Researcher: The target is a DUF1850 domain-containing protein from Desulfovibrio, or possibly one domain of it: MRRGLKCLCRLFCAVLALSLQTAPVSASPVAPTGEAVPVLRLRVTDAGGQTRILLPLGNGSTFAIRYIHSVARTPVEDWFAVNDNCLYLEKTVYQDFGAGLPHMPEGGQRMTTAGGHVIISGFHRALPRFDLRVGRIARHTLILPDAGGWREVPLDRVAPPGSALTFRMDDGR

The starting design is a 71-residue minibinder: MSEEEREELYEIIYPIMKNLAELMKEKGKKATKADYLMYVQYNFKKAGILIYYEDIEPVFEEALKKVLEEE

Structure prediction before any mutation:
Amino acid sequence: MRRGLKCLCRLFCAVLALSLQTAPVSASPVAPTGEAVPVLRLRVTDAGGQTRILLPLGNGSTFAIRYIHSVARTPVEDWFAVNDNCLYLEKTVYQDFGAGLPHMPEGGQRMTTAGGHVIISGFHRALPRFDLRVGRIARHTLILPDAGGWREVPLDRVAPPGSALTFRMDDGR
Amino acid sequence: MSEEEREELYEIIYPIMKNLAELMKEKGKKATKADYLMYVQYNFKKAGILIYYEDIEPVFEEALKKVLEEE
């Protein structure tokens, strides 16, 4: 009775063509005499290829994008980790995760409820890049590490609403 | 987004929504629009793909309309 799930798995492979990126070329040699260790950065570019944010973030760092869910009208936070010179989705925090959804996370995902929040975690999937269209209403806000705390950067200050932004890690190679 | 990309995206999103509609029907419930979007986003996240409504809106709305007509 899992025919739909089999179809979804095959279809997800097809979607990789829309966001297809080869894995970072980690086998490429680092220049041995010019720079001992590449500086790993979060790079955010617009549709024209212009860099809008370039921020040093090393492996082990985390950050988030907070926004108002366009349909539920409640806050959502996508939390990312930097590992292996790549972005990973660590967890999503919802105020309300589809109340009444009968389907619990399957596989390696975990769902925790506390204080009126729902946390979905255990994705542990590489995101070589992801795109985000700056919303007029969603109020997408980048939450970045800053001096032992967090700094908020509204994405409509980075690019006008309607702009497409691409997020990826950049190791300078 | 090209017409081919829209069609490919539709062929992925529609079955996900249909599956939710069937699961909710088995429980005697109806999914809200927010439930459909959260479920679609959840399934993409499981595959390591992050999407936002603003990126998929025309395809999402078209697929949802079809699913609701079939209910």
């Amino acid at each position: 009775m899992r025919r739909g799930l089999k179809c979804l798995c095959r279809l997800f492979c097809a979607v990789l063509a829309l966001s297809l990126q080869t894995a970072p070329v980690s086998a490429s040699p680092v220049a041995p005499t010019g720079e001992a260790v590449p500086v790993l950065r979060l790079r955010v570019t617009d549709a024209g290829g212009q860099t809008r944010i370039l921020l040093p973030l090393g492996n082990g760092s985390t950050f988030a994008i907070r926004y108002i869910h366009s349909v539920a009208r409640t806050p959502v936070e996508d939390w990312f980790a930097v590992n292996d010179n790549c972005l990973y989705l660590e967890k999503t925090v919802y105020q309300d995760f589809g109340a009444g959804l009968p389907h619990m996370p399957e596989g390696g995902q975990r769902m925790t409820t506390a204080g009126g929040h729902v946390i979905i975690s255990g994705f542990h999937r590489a995101l070589p890049r992801f795109d985000l269209r700056v919303g007029r209403i969603a109020r997408h806000t980048l939450i970045l590490p800053d001096a032992g705390g967090w700094r908020e950067v509204p994405l409509d200050r980075v690019a006008p609403p309607g702009s497409a932004l691409t997020f990826r890690m950049d190791d300078g190679r | 987004m090209s017409e081919e990309e829209r069609e490919e995206l539709y062929e992925i999103i529609y079955p996900i929504m249909k599956n939710l509609a069937e699961l909710m029907k088995e429980k005697g419930k109806k999914a809200t629009k927010a439930d459909y979007l959260m479920y679609v986003q959840y399934n993409f996240k499981k595959a390591g793909i992050l999407i936002y409504y603003e990126d998929i809106e025309p395809v999402f709305e078209e697929a949802l309309k079809k699913v609701l007509e079939e209910e």

How does it sit?

Modeller: All structures and effects on binding here come from prediction, not measurement. The binder's second helix provides most of the interface. Its Met38 lies against target His69, Tyr94 and Phe97, and its Lys45 forms a salt bridge with target Asp78. The first helix covers the target loop around Leu101, while the binder's loop and third helix reach toward target Phe130 and Ser70. Each trial alters the best binder so far, the template.

Researcher: What does arginine in place of Lys45 do?

Modeller: It is predicted to be deleterious. Arginine keeps the salt bridge to target Asp78 but loses lysine's hydrogen bonds to Thr92 and Tyr94. Positive charge alone may not be enough on these strands.

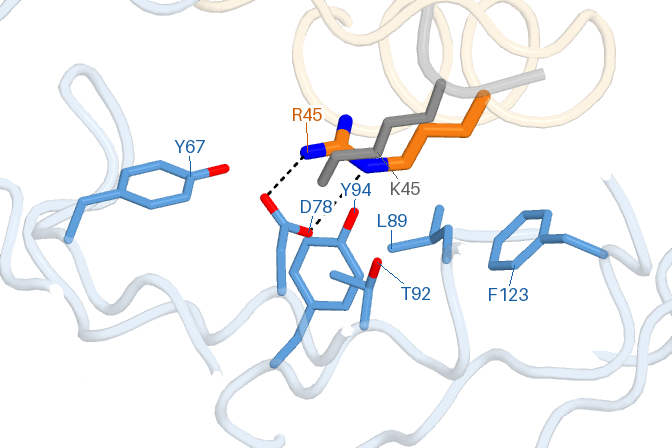
Arginine in place of Lys45 near target Asp78, Thr92 and Tyr94, with the old side chain gray, the new one orange and target residues blue. Only one of the repeated predictions is pictured each time, with dashes for its possible hydrogen bonds; the text counts only contacts that most of the models share.

Researcher: And isoleucine in place of Pro15, with valine in place of Leu50?

Modeller: The pair scores below the template. Position 15, in the first helix, has no lasting target contact either way. In the loop, Leu50 rests against target Phe80 and Phe130, whereas valine meets Leu127 instead. The shorter side chain may not reach that aromatic patch, though neither substitution is tested alone.

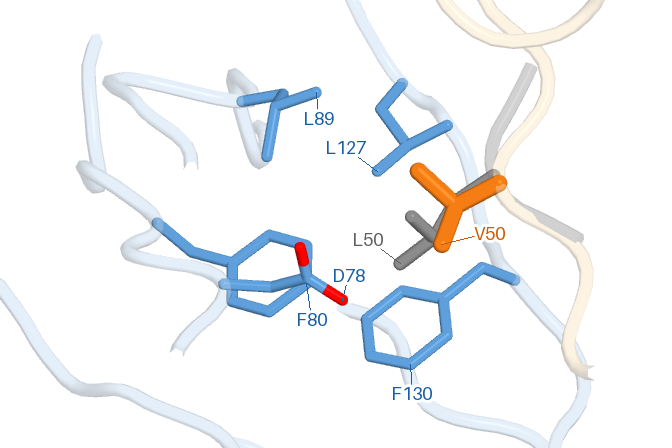
Valine in place of Leu50, with target Phe80, Leu127 and Phe130.

Researcher: What about glutamate in place of both Asp35 and Lys45, plus leucine in place of Tyr52?

Modeller: That is computed to be strongly unfavorable, and the binder can no longer be placed reliably. Glutamate at 45 would face the target's like-charged Asp78, and leucine cannot supply Tyr52's hydrogen bond to that aspartate. Repulsion is a plausible cause, but the three effects cannot be separated.

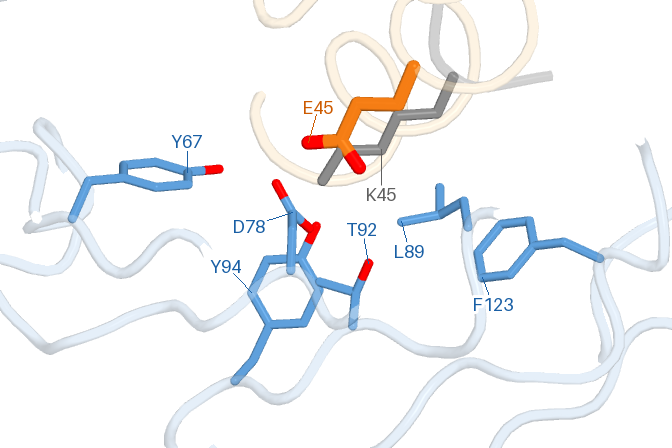
Glutamate in place of Lys45, with target Asp78, Thr92 and Tyr94.

Researcher: Take glutamine in place of both Asp35 and Ala47, and threonine in place of Tyr52.

Modeller: Together they are predicted to be beneficial, and all three enter the template. Gln35 still touches target Leu101, while position 47 loses its backbone hydrogen bond to Arg125. Thr52 keeps contact with target Tyr67, gives up Asp78 and Leu132, and reaches Ala138. The binder shifts, gaining hydrogen bonds from Ala34's backbone to target His69 and from Lys45 to target Tyr67. The smaller residue at 52 may allow this reseating, but the credit is shared.

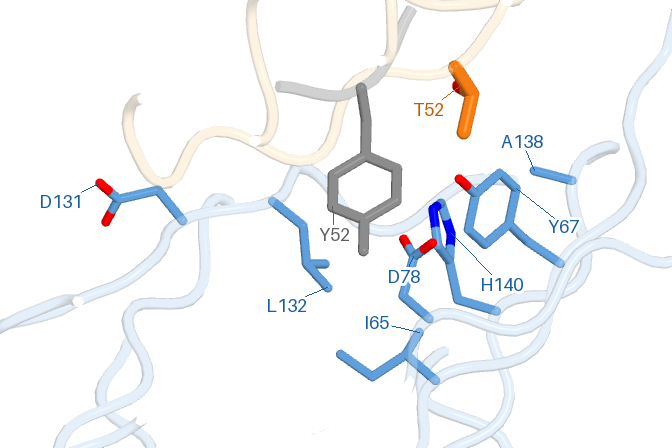
Threonine in place of Tyr52, with target Tyr67, Asp78, Leu132 and Ala138.

Researcher: How does valine fare in place of both Gly48 and Ile49?

Modeller: It scores far below the template, with no dependable binding arrangement. In the template's loop, Gly48 makes a backbone hydrogen bond with the backbone of target Asp131, which Ile49 only grazes. Glycine can adopt angles that branched valine resists, so the loop may lose a shape it needs.

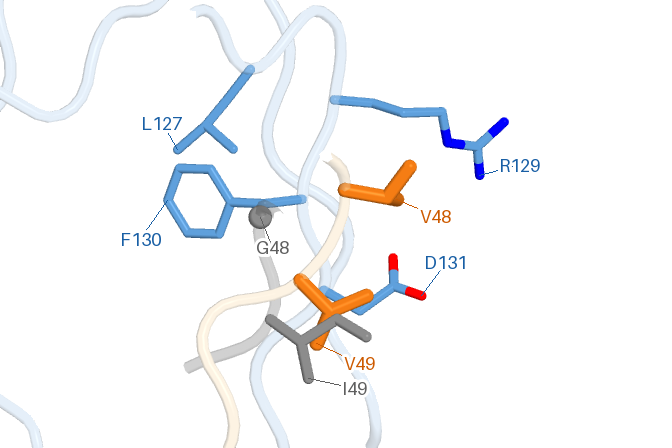
Valine in place of Gly48 and Ile49, with target Phe130 and Asp131.

Researcher: What happens with aspartate in place of Glu54?

Modeller: The substitution is computed to be unfavorable. From the third helix, Glu54 hydrogen-bonds to the backbone of target Arg136, Ile137 and Ala138. Aspartate only brushes that loop. It has the same charge but is one carbon shorter, so reach probably matters.

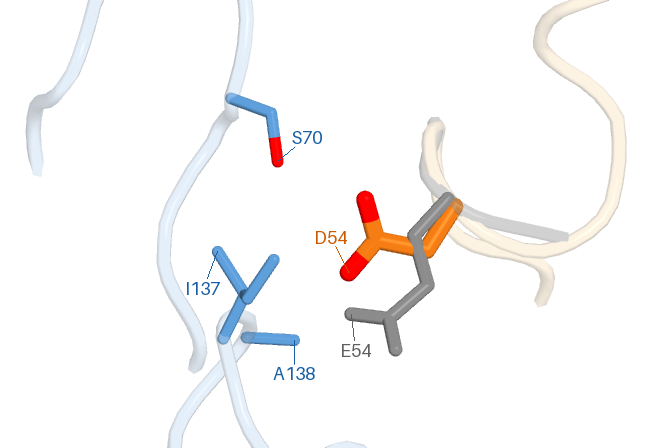
Aspartate in place of Glu54, with target Ser70, Ile137 and Ala138 and the old binder overlaid on the new pose.

Researcher: And that aspartate in place of Glu54, combined with phenylalanine in place of Tyr42?

Modeller: The combination is predicted to be strongly deleterious. Phenylalanine keeps the second helix against target Gln109, Ile120 and Phe123, but lacks the hydroxyl that bonds to Gln109. Asp54 bonds to the target backbone at Arg136 and Ile137 but misses Ala138, and Gly48 loses its bond to target Asp131. The drop exceeds that for aspartate alone, suggesting phenylalanine adds a cost in this setting.

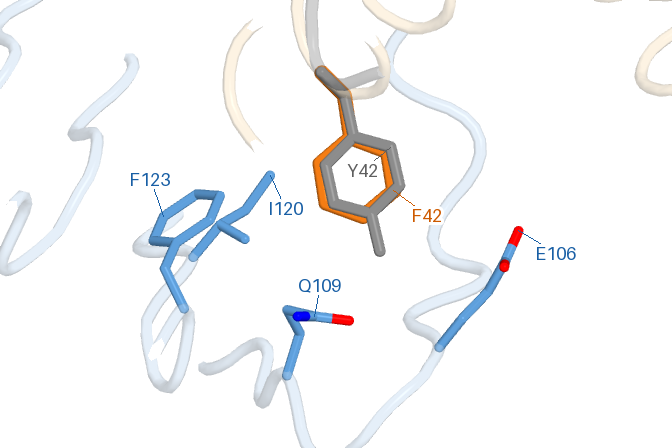
Phenylalanine in place of Tyr42, with target Gln109, Ile120 and Phe123 and the old binder overlaid on the new pose.

Researcher: What of arginine in place of Lys33, with valine in place of Glu54?

Modeller: This trial scores far below the template. Arg33, in the second helix, touches target Val71 as lysine does. Valine has no side-chain hydrogen-bond acceptor and leaves the target loop, while neighboring Thr52 and Tyr53 lose contact with target Ala138 and Val71. Losing the glutamate is the likelier cause.

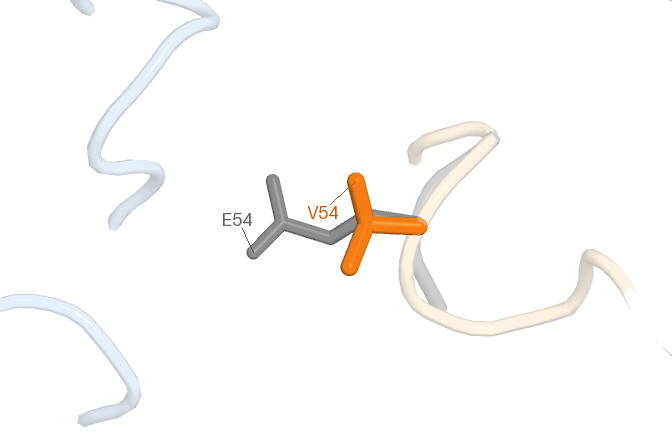
Valine in place of Glu54, with the old binder overlaid on the new pose and no target residue near enough to draw.

Researcher: Does isoleucine in place of Met24 matter?

Modeller: It is predicted to be neutral, so methionine stays. Both side chains lean from the first helix onto target Pro102, which seems to accept either hydrophobic shape.

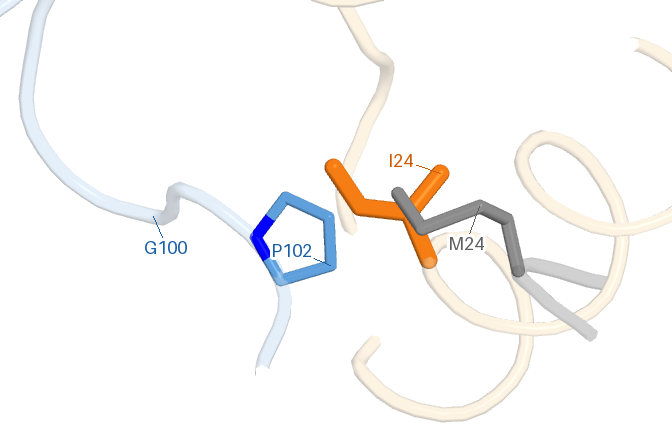
Isoleucine in place of Met24, with target Gly100 and Pro102.

Researcher: How about leucine in place of Lys46?

Modeller: It is computed to be favorable and joins the template. Leucine keeps this second-helix position against target Phe123, and adds contact with Arg125 and a backbone hydrogen bond to it. Binder Ile51 also meets target Phe12. An uncharged hydrophobic side chain probably suits a spot between an aromatic ring and a positive arginine better than lysine does.

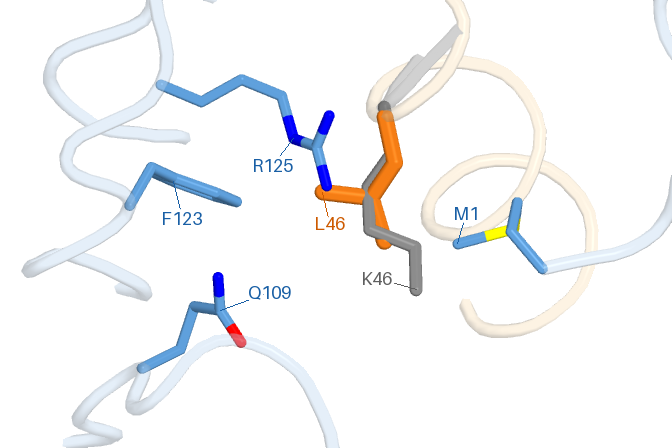
Leucine in place of Lys46, with target Phe123 and Arg125 and the old binder overlaid on the new pose.

Researcher: And threonine in place of Ile49?

Modeller: It scores about level with the template, which keeps isoleucine. Ile49 now rests on Phe12 in a target helix, whereas threonine only skims Phe130 and Asp131. Contacts elsewhere are both gained and lost, and this hydrophobic contact appears dispensable.

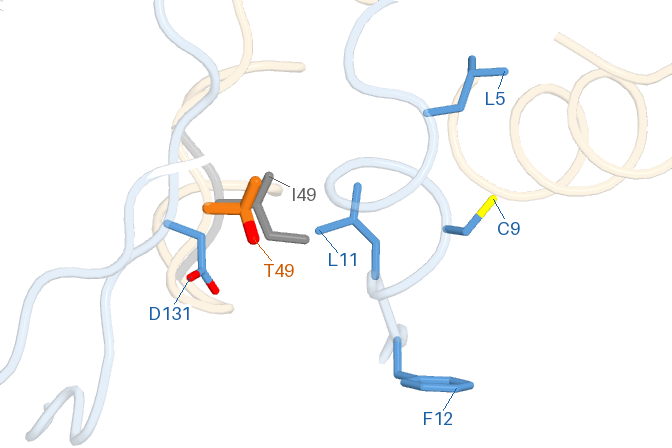
Threonine in place of Ile49, with target Phe12 and Asp131.

Researcher: What comes of leucine in place of Tyr42, with histidine in place of Asn43?

Modeller: The pair scores above the template, and both are carried forward. Tyrosine's hydrogen bonds to target Gln109 and the Glu106 backbone disappear, but leucine settles against Pro105 and Ile120. Histidine also meets target Pro105, where asparagine only grazes Met1. Binder Leu20, Lys27 and Gln35 gain contacts with target Leu101, Pro102 and Phe97, respectively. A closer fit along this loop may outweigh the lost bonds, though neither substitution can be credited alone.

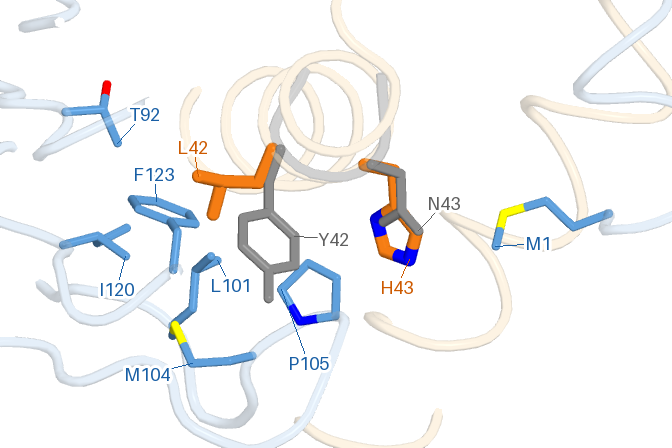
Leucine in place of Tyr42 and histidine in place of Asn43, with target Met1, Pro105, Ile120 and Phe123.

Researcher: Consider valine in place of Leu20, arginine in place of Lys45 and glutamate in place of Asp55.

Modeller: The set is predicted to be deleterious. Valine loses the first helix's hold from position 20 on target Leu101 and Pro102. This time arginine keeps the salt bridge and hydrogen-bonds to target Tyr67, Thr92 and Tyr94, so missing bonds cannot be a general objection to it. Glu55, in the third helix, adds a salt bridge to target Arg133. The shortened side chain at 20 may outweigh these gains, but the cause is uncertain.

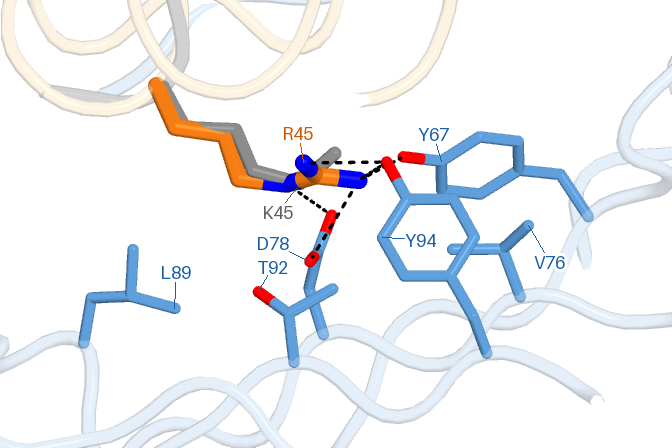
Arginine in place of Lys45, with target Tyr67, Asp78, Thr92 and Tyr94.

Researcher: What about aspartate in place of Ala34, isoleucine in place of Phe44 and alanine in place of Leu46?

Modeller: These second-helix substitutions are computed to be strongly unfavorable. Asp34 bonds to target Ser70, but the backbone bond to His69 goes. Ile44 loses target Leu8, and Ala46 keeps only Phe123, giving up Pro105, Glu106 and Arg125. Lost hydrophobic coverage probably contributes.

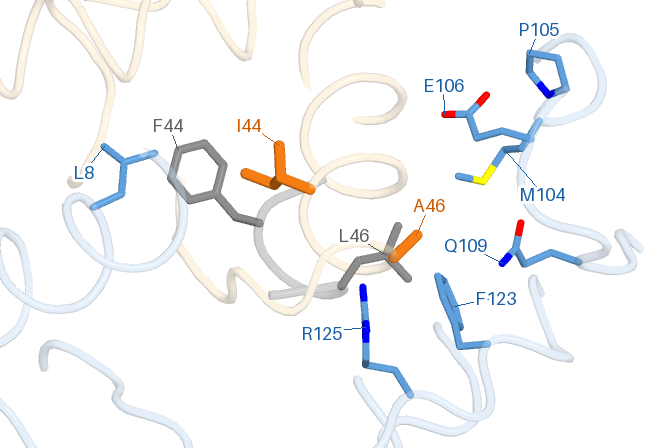
Alanine in place of Leu46 and isoleucine in place of Phe44, with target Leu8, Pro105, Phe123 and Arg125.

Researcher: And leucine in place of Met38, isoleucine in place of Phe44 and histidine in place of Ile49?

Modeller: They score below the template. Leu38 keeps methionine's contacts with target Tyr94, Phe97 and Leu101. Ile44 again fails to reach target Leu8, and His49 trades Cys9 and Phe12 for a hydrogen bond to Asp131. Binder Leu42 and Leu46 also leave target Pro105. A weaker predicted hold on the target helix may matter, though no single substitution is isolated.

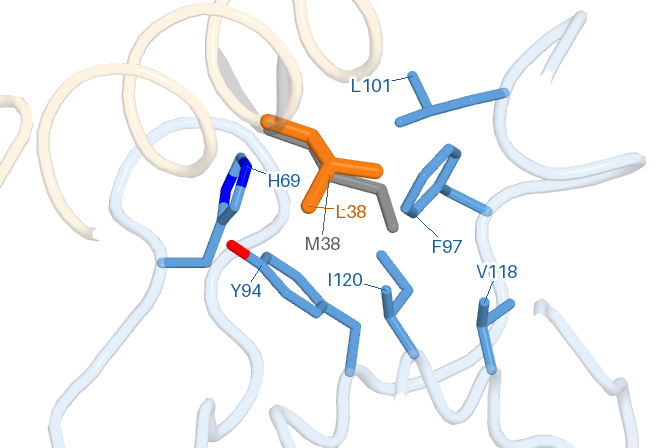
Leucine in place of Met38, with target Tyr94, Phe97 and Leu101.

Researcher: Which design comes out best overall?

Modeller: The one carrying Gln35, Leu42, His43, Leu46, Gln47 and Thr52. It scores far above the starting design, and its interface is predicted with confidence.

Its sequence is: MSEEEREELYEIIYPIMKNLAELMKEKGKKATKAQYLMYVQLHFKLQGILITYEDIEPVFEEALKKVLEEE

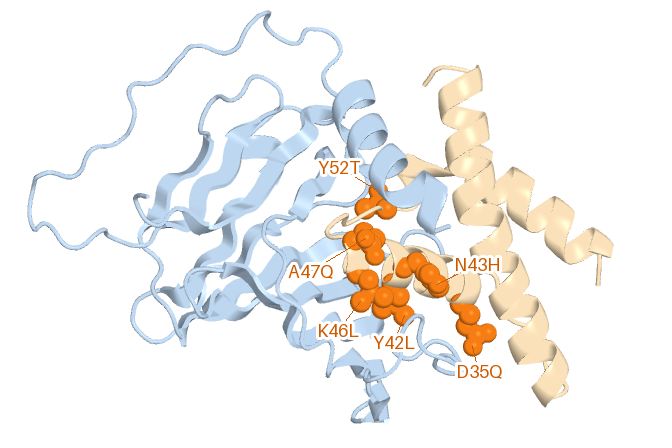
The final complex, with the target pale blue, the binder pale orange and side chains that differ from the start as orange spheres.

Researcher: What does this target want from a binder?

Modeller: The predictions favor two polar anchors on the binder: lysine at 45, facing target Asp78, Tyr67 and Tyr94, and glutamate at 54, long enough to bond to the target backbone from Arg136 to Ala138. They also favor leucine at 46 beside target Phe123 and Arg125.

Evidence from combined substitutions is less certain. It points to leucine at 42 and histidine at 43 against target Pro105, and threonine at 52 together with glutamines at 35 and 47. It also supports keeping Gly48 for the loop's backbone bond to target Asp131, and sizeable hydrophobic side chains at 20, 44 and 50 for target Leu101, Leu8 and Phe130, respectively. Positions 24 and 49 show some tolerance.

The predictions argue against arginine or a negative charge at 45, shorter residues at 54, valine at 48, and trimming the hydrophobic side chains at 20, 44, 46 and 50.